# Side-chain replacements in a minibinder against aspartate ammonia-lyase

The target is aspartate ammonia-lyase from Spirochaetales, possibly a single domain of it.

Target sequence: MSLSTNASGIAAEFFVAAELVKRGFYVSPTLKNTKAVDILIVDEELQNPLLIQVKASQSKKEWKLTEKAESLVSPKLFYIFYLFNDGDDKSEFHIVPSKDVAAYTKYHHKKYLSQPKKNGEVHKDTSMRVFRDNENKYLNKWDLLKIVRKK

Starting binder: MSKIFKKSQKDLLKNSVYKESAALFIQPLKEFAKKNKKELKFVKKLIEKKINKNGKKTSFEKFLLEEVKKV

Predicted starting complex, target first:
Amino acid sequence: MSLSTNASGIAAEFFVAAELVKRGFYVSPTLKNTKAVDILIVDEELQNPLLIQVKASQSKKEWKLTEKAESLVSPKLFYIFYLFNDGDDKSEFHIVPSKDVAAYTKYHHKKYLSQPKKNGEVHKDTSMRVFRDNENKYLNKWDLLKIVRKK
Amino acid sequence: MSKIFKKSQKDLLKNSVYKESAALFIQPLKEFAKKNKKELKFVKKLIEKKINKNGKKTSFEKFLLEEVKKV
């Protein structure tokens, strides 16, 4: 039985929060009306708050986003993409700075619009965006959340 | 002696923070449960299985499982 989108999002958020705690963060959900950010984290020193948006996928290293991902950029904002992947030992966390998500989605959407359909017609411009990490560039990159910035 | 006392206080504060955090994280599942009774049983089993997989749990995970059980 596959999970609904709503159910998979809830479960993924729990798993991401639990993993962040294991790695030394305090975690809190954001307020309900904040659709773009799911989790607030603070390190054990209470010095470096970060914002986390969680996205879930059942079986592909491919996560659906909207056009907002192209502009919602901050050095304090990270995506954690969760992959359920059929089993507990096969699930994955991909940690991605919002700047990288924005750059990826801008590039690939522009490329998609520039390529003709199989019938030669032009692709319709929509609000849908997709992030992929088939090469595991961001797999388990938890250290990105612990980078201390100076200046 | 005072170092032992301060560490015990820090641990108690950490547990309190994680307990309150787990209580906040459960709220979406409670709302989900109001509308999705059939799927709820499956979702609870999935969460419990994943969190229990490694055997050793953080205090946050223990509190979260307590909250899931109540749903």

All structures and binding effects here are computed, not measured.

## Step 1: p.Phe60Trp

Binder Phe60, in helix 3, packs against target Ala17, Ala18, Val21 and Val27. The replacement is predicted to be highly unfavorable for binding, so the starting design remains the parent, the best design so far. No reliable complex emerges, perhaps because the larger indole does not fit.

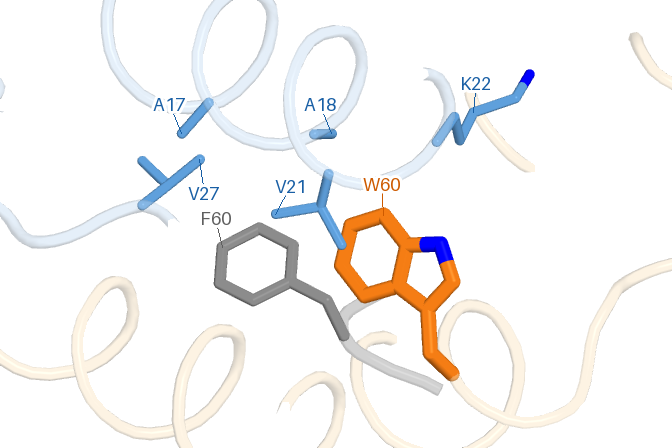
p.Phe60Trp near target Ala17, Ala18, Val21 and Val27, with the old side chain gray, the new one orange and target residues blue. Each close-up shows one of several predicted models, with close polar atoms joined by dashes; the discussion ignores those that don't recur across predictions.

## Step 2: p.Phe42Ile + p.Phe60Ile

Binder Phe42, in helix 2, touches target Met1 and Leu3, while Phe60 covers its alanine and valine patch. Versus the parent, the pair is predicted to bind far worse. Its placement is uncertain, and the loss cannot be assigned to either ring.

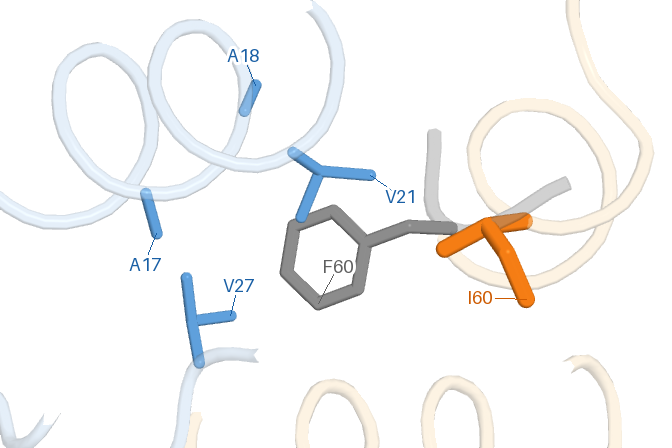
p.Phe60Ile overlaid on the parent's pose, with target Ala17, Ala18, Val21 and Val27.

## Step 3: p.Phe32Tyr

Binder Phe32, in helix 1, rests on target Asn6, Ala7 and Ile10. Tyrosine, compared with the parent, is predicted to reduce affinity. It keeps Ala7 and Ile10 but loses Asn6, suggesting that the hydroxyl displaces the ring.

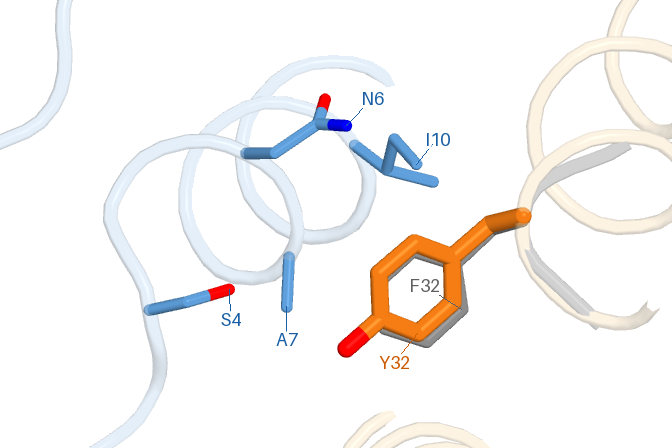
p.Phe32Tyr with target Asn6, Ala7 and Ile10.

## Step 4: p.Val17Met

Binder Val17, in helix 1, touches target Tyr26. The variant behaves as an improved binder in the model and becomes the parent. Methionine keeps Tyr26 and reaches target Leu46. The larger nonpolar surface probably outweighs a lost salt bridge between binder Lys14 and target Glu44.

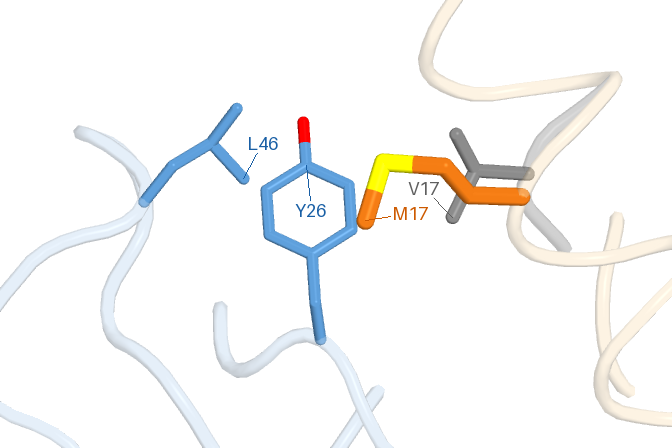
p.Val17Met with target Tyr26 and Leu46.

## Step 5: p.Leu24Ile

Binder Leu24, in helix 1, lies against target Pro29. Carrying isoleucine, the binder is severely impaired in predicted binding relative to the parent. Pro29 is still touched, so contacts do not explain this. Branching near the backbone may suit the helix poorly.

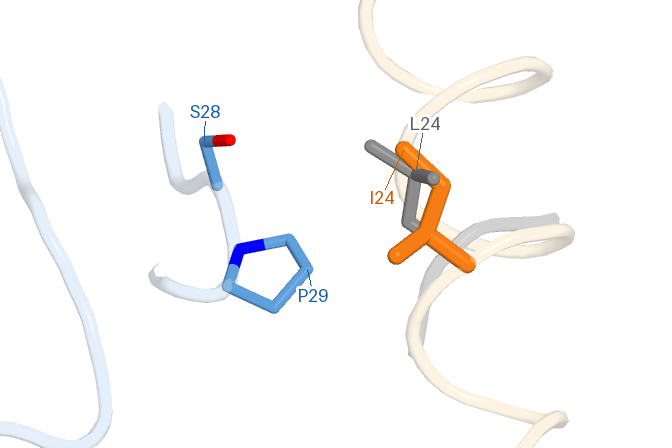
p.Leu24Ile with target Ser28 and Pro29.

## Step 6: p.Met17Lys + p.Ser21Ala

Binder Met17 contacts target Tyr26 and Leu46, and binder Ser21 hydrogen-bonds to the backbone of target Val27. In the model, the pair appears to compromise binding badly. Lys17 loses Leu46 and Ala21 lacks the bonding hydroxyl. Either could matter, and the returning Lys14 salt bridge does not compensate.

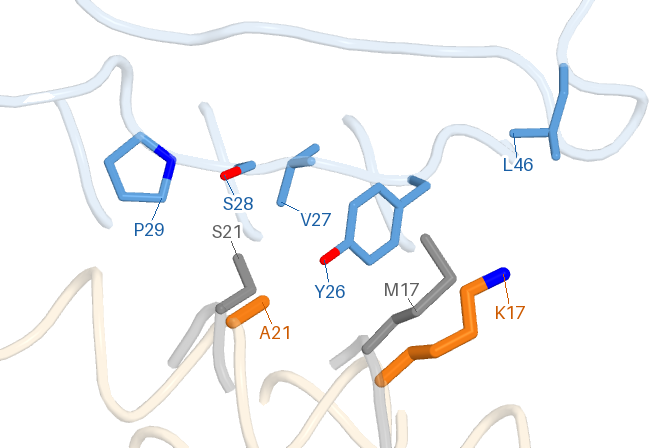
p.Met17Lys + p.Ser21Ala with target Tyr26, Val27 and Leu46.

## Step 7: p.Phe60Leu

Binder Phe60 spans target Ala17, Ala18, Val21 and Val27. Leucine is predicted to be very unfavorable for binding. It retains only Ala17 and Val21. Together with the tryptophan result, this suggests a site fitted to the size and flat shape of a phenyl ring.

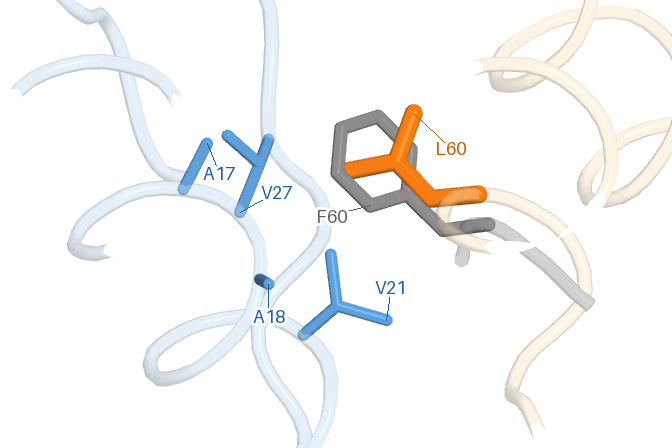
p.Phe60Leu with target Ala17, Ala18, Val21 and Val27.

## Step 8: p.Pro28Val + p.Leu64Met

Binder Pro28, in helix 1, meets target Ile10, and binder Leu64, in helix 3, meets target Phe14. Against the parent, this variant is expected to bind much worse. It has no dependable pose. Removing proline may reshape the helix, but the methionine could equally be responsible.

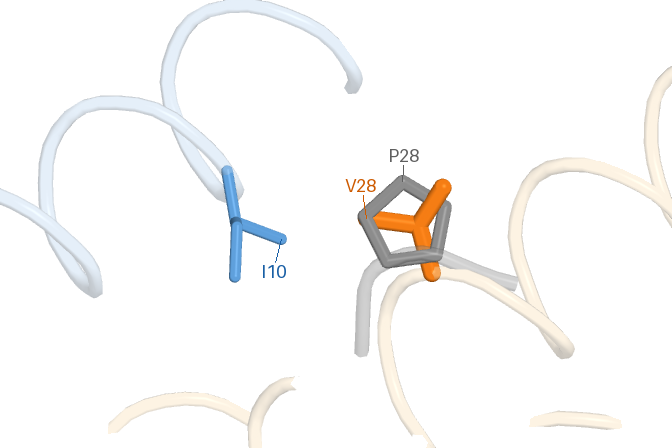
p.Pro28Val overlaid on the parent's pose, with target Ile10.

## Step 9: p.Lys50Leu

Binder Lys50, in helix 2, lies along target Phe15 and Asp88 and hydrogen-bonds to target Ser91. The replacement is predicted to reduce affinity sharply from the parent's. Leucine keeps only Phe15, and binder Pro28 loses target Ile10. Lysine likely fits because it offers both a nonpolar stem and a polar tip.

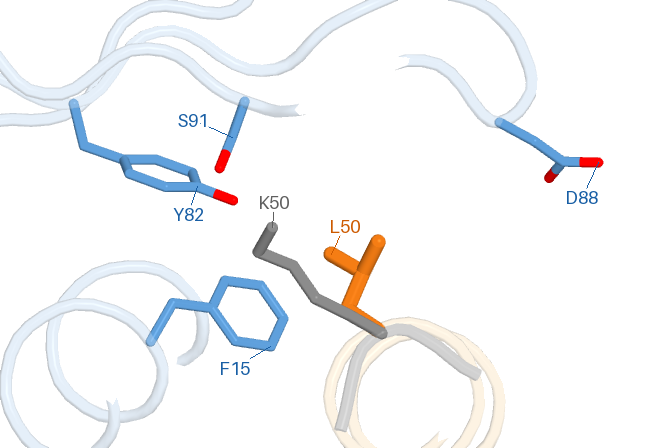
p.Lys50Leu with target Phe15, Asp88 and Ser91.

## Step 10: p.Phe60Met + p.Val68Phe

In helix 3, binder Phe60 covers the patch around target Val21, and Val68 only grazes target Phe14. The variant models as a heavily compromised binder. No trustworthy pose is found. This fits the other results at position 60, although crowding by Phe68 may contribute.

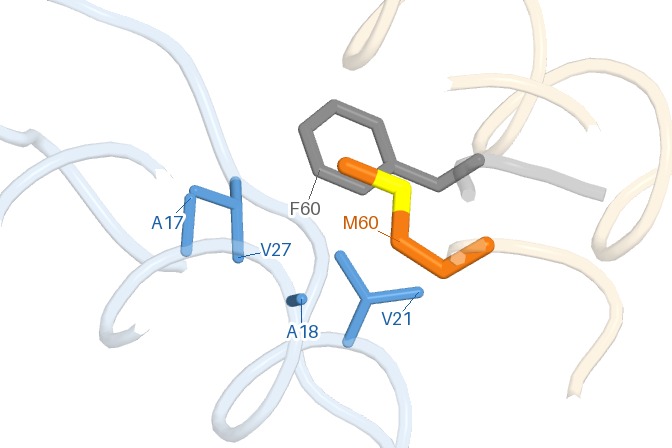
p.Phe60Met with target Ala17, Ala18, Val21 and Val27.

## Step 11: p.Tyr18Leu + p.Phe25Tyr

Binder Tyr18 touches target Val21 and Tyr26 and hydrogen-bonds to the target's Phe25 backbone. The binder's own Phe25 nestles among target Ala17, Val27, Ser28, Pro29 and Ile39. With both helix 1 replacements, predicted binding is greatly impaired. The complex is unresolved. Burying a hydroxyl at position 25 could be costly, but that replacement is not tested alone.

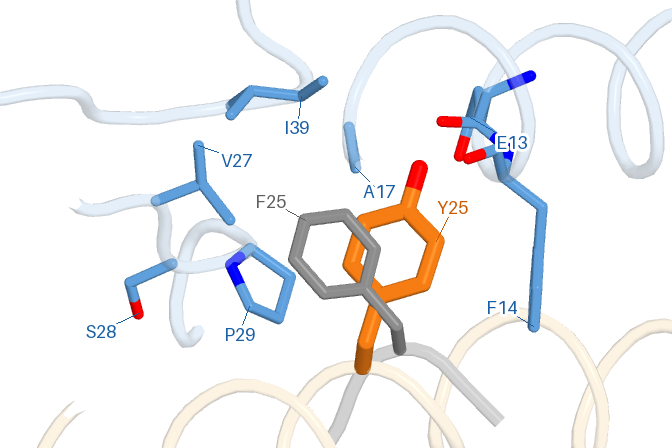
p.Phe25Tyr with target Ala17, Val27, Ser28, Pro29 and Ile39.

## Step 12: p.Lys14Val + p.Leu29Asn

In helix 1, binder Lys14 leans on target Tyr26, and binder Leu29 on target Ile10 and Phe14. The calculations suggest that the pair strongly compromises binding. No convincing pose results. Polar asparagine plausibly mismatches these hydrophobic partners, though valine's share is unknown.

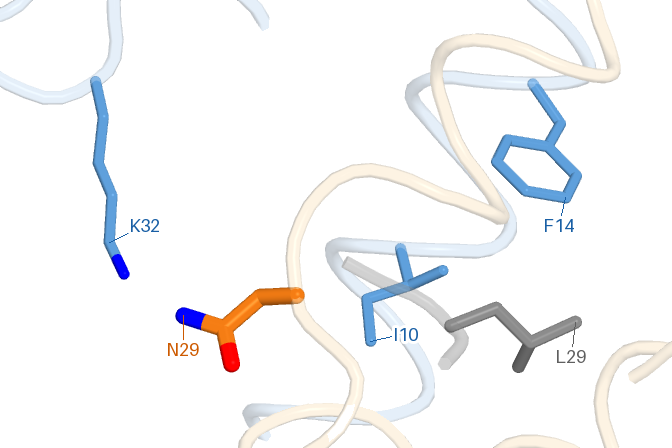
p.Leu29Asn overlaid on the parent's pose, with target Ile10 and Phe14.

## Step 13: p.Tyr18Glu

Binder Tyr18 contacts target Val21, Tyr26 and the Phe25 backbone. Glutamate is predicted to be about neutral for binding, and the parent stays. Glu18 merely brushes Val21, so the tyrosine's contacts seem dispensable. That points tentatively to p.Phe25Tyr in step 11.

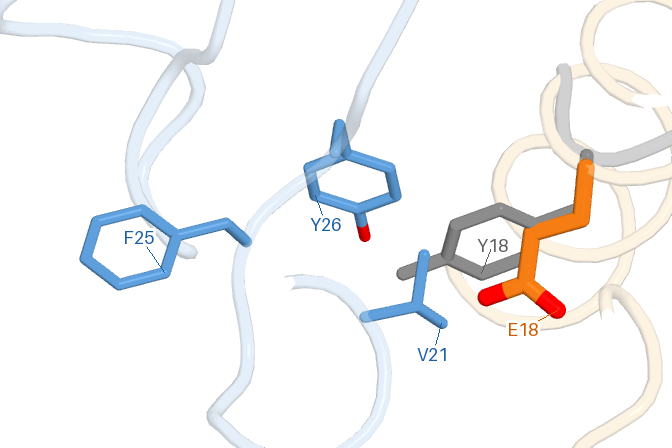
p.Tyr18Glu with target Val21, Phe25 and Tyr26.

## Step 14: p.Met17Phe

Binder Met17 sits on target Tyr26 and Leu46. The phenylalanine variant is expected to bind about as well as the parent, which is retained. The ring keeps Tyr26 and trades Leu46 for target Val27. Apparently more than one large hydrophobic side chain serves here.

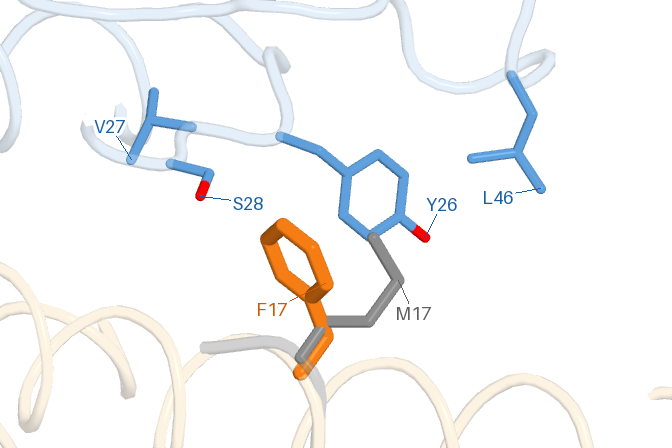
p.Met17Phe with target Tyr26, Val27 and Leu46.

## Step 15: p.Tyr18His + p.Phe32His

Binder Tyr18 lies by target Val21 and Tyr26, and binder Phe32 by target Asn6, Ala7 and Ile10. The pair is predicted to lower affinity relative to the parent. His18 keeps the packing but drops the backbone hydrogen bond. His32 hydrogen-bonds to Asn6 but leaves Ala7. Given steps 3 and 13, the more polar ring at position 32 is the likelier cause.

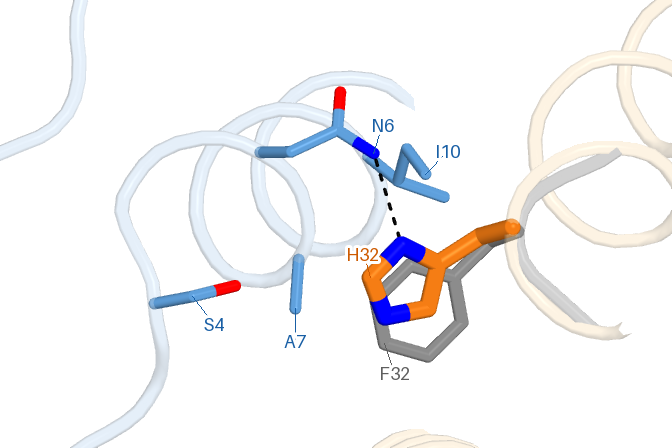
p.Phe32His with target Asn6, Ala7 and Ile10.

## Step 16: p.Leu24Gln + p.Ile51Phe

Binder Leu24 touches target Pro29, while binder Ile51, in helix 2, has no stable target contact. The variant is modelled as an improved binder and becomes the parent. Gln24 keeps Pro29, and Phe51 reaches target Phe14, Phe15 and Ala18. Binder Leu46 gains target Phe84 as binder Phe42 loses target Leu3. The new aromatic packing is a plausible benefit, but neither replacement is isolated.

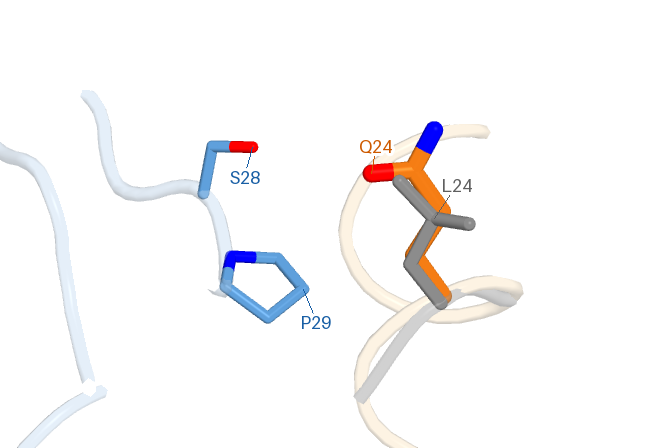
p.Leu24Gln with target Ser28 and Pro29.

## Step 17: p.Lys7Pro + p.Lys56Asn

Neither binder Lys7, in helix 1, nor Lys56, in a loop, consistently touches the target. Carrying both replacements, the binder is essentially unchanged in predicted binding, and the parent stays. The new residues also lie outside the interface, which probably explains the tolerance.

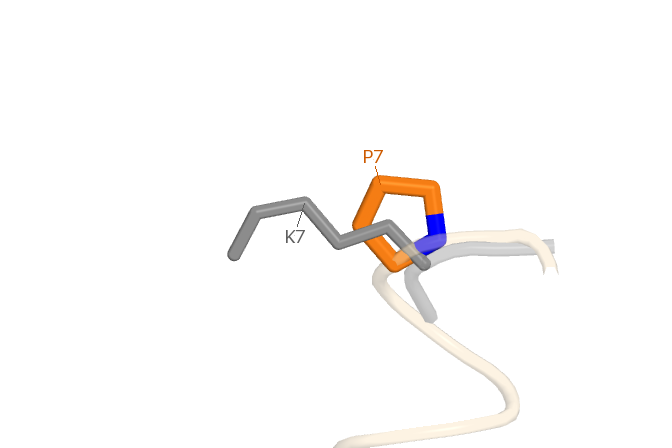
p.Lys7Pro, with no target residue close enough to draw.

## Step 18: p.Met17Asp + p.Ile47Phe

Binder Met17 packs against target Tyr26 and Leu46, and binder Ile47, in helix 2, against target Ala11, Phe14 and Phe15. In the prediction, the pair appears to undermine binding severely. No credible pose forms. A charge on a hydrophobic patch, a crowded ring near binder Phe51, or both could be responsible.

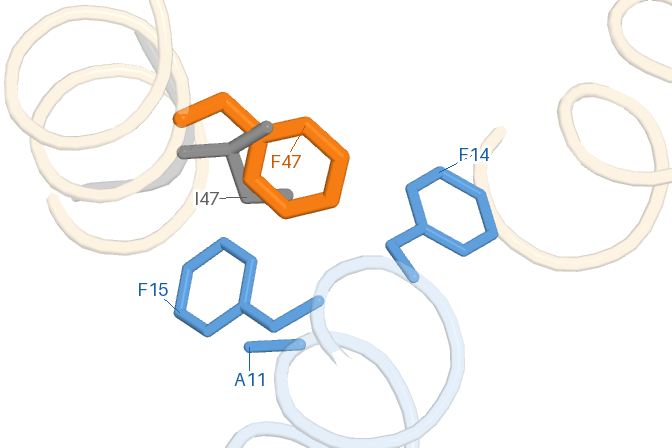
p.Ile47Phe with target Ala11, Phe14 and Phe15.

## The resulting design

The best design carries p.Val17Met + p.Leu24Gln + p.Ile51Phe. It is predicted to bind far better than the start, with a confidently modelled interface.

Final binder: MSKIFKKSQKDLLKNSMYKESAAQFIQPLKEFAKKNKKELKFVKKLIEKKFNKNGKKTSFEKFLLEEVKKV

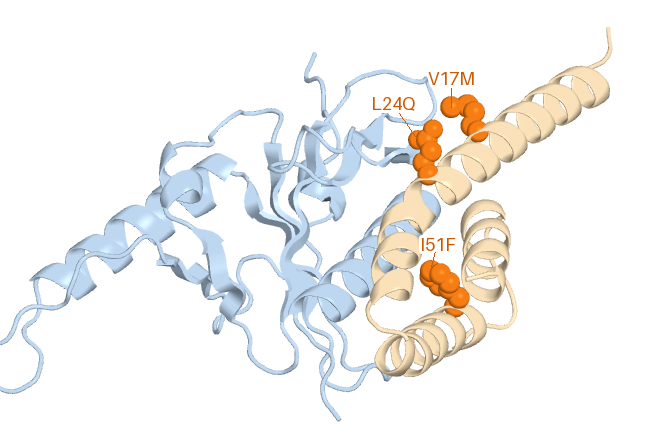
The final complex, with the target pale blue, the binder pale orange and side chains that differ from the start as orange spheres.

## What this target wants

The predictions favor hydrophobic coverage of the target helix running from Asn6 to Lys22 and of the neighboring strand. Single replacements support phenylalanine at binder position 60, against target Ala17, Ala18, Val21 and Val27, and at 32, against Ala7 and Ile10. They also support methionine or phenylalanine at 17, on target Tyr26, and lysine at 50, reaching from target Phe15 to Ser91.

Evidence from paired replacements is less certain. It favors keeping binder Phe25 in its pocket, Ser21 bonded to the target strand, Pro28 and Leu29 on target Ile10, and Ile47 and Phe51 on target Phe14 and Phe15. Glutamine at 24 is favored in combination with Phe51. Binder positions 7, 18 and 56 tolerate the particular replacements of steps 13 and 17.

The predictions argue against resizing the ring at 60, a more polar ring at 32, isoleucine at 24 and leucine at 50. More tentatively, they disfavor charge at 17 and added polarity at 25 or 29.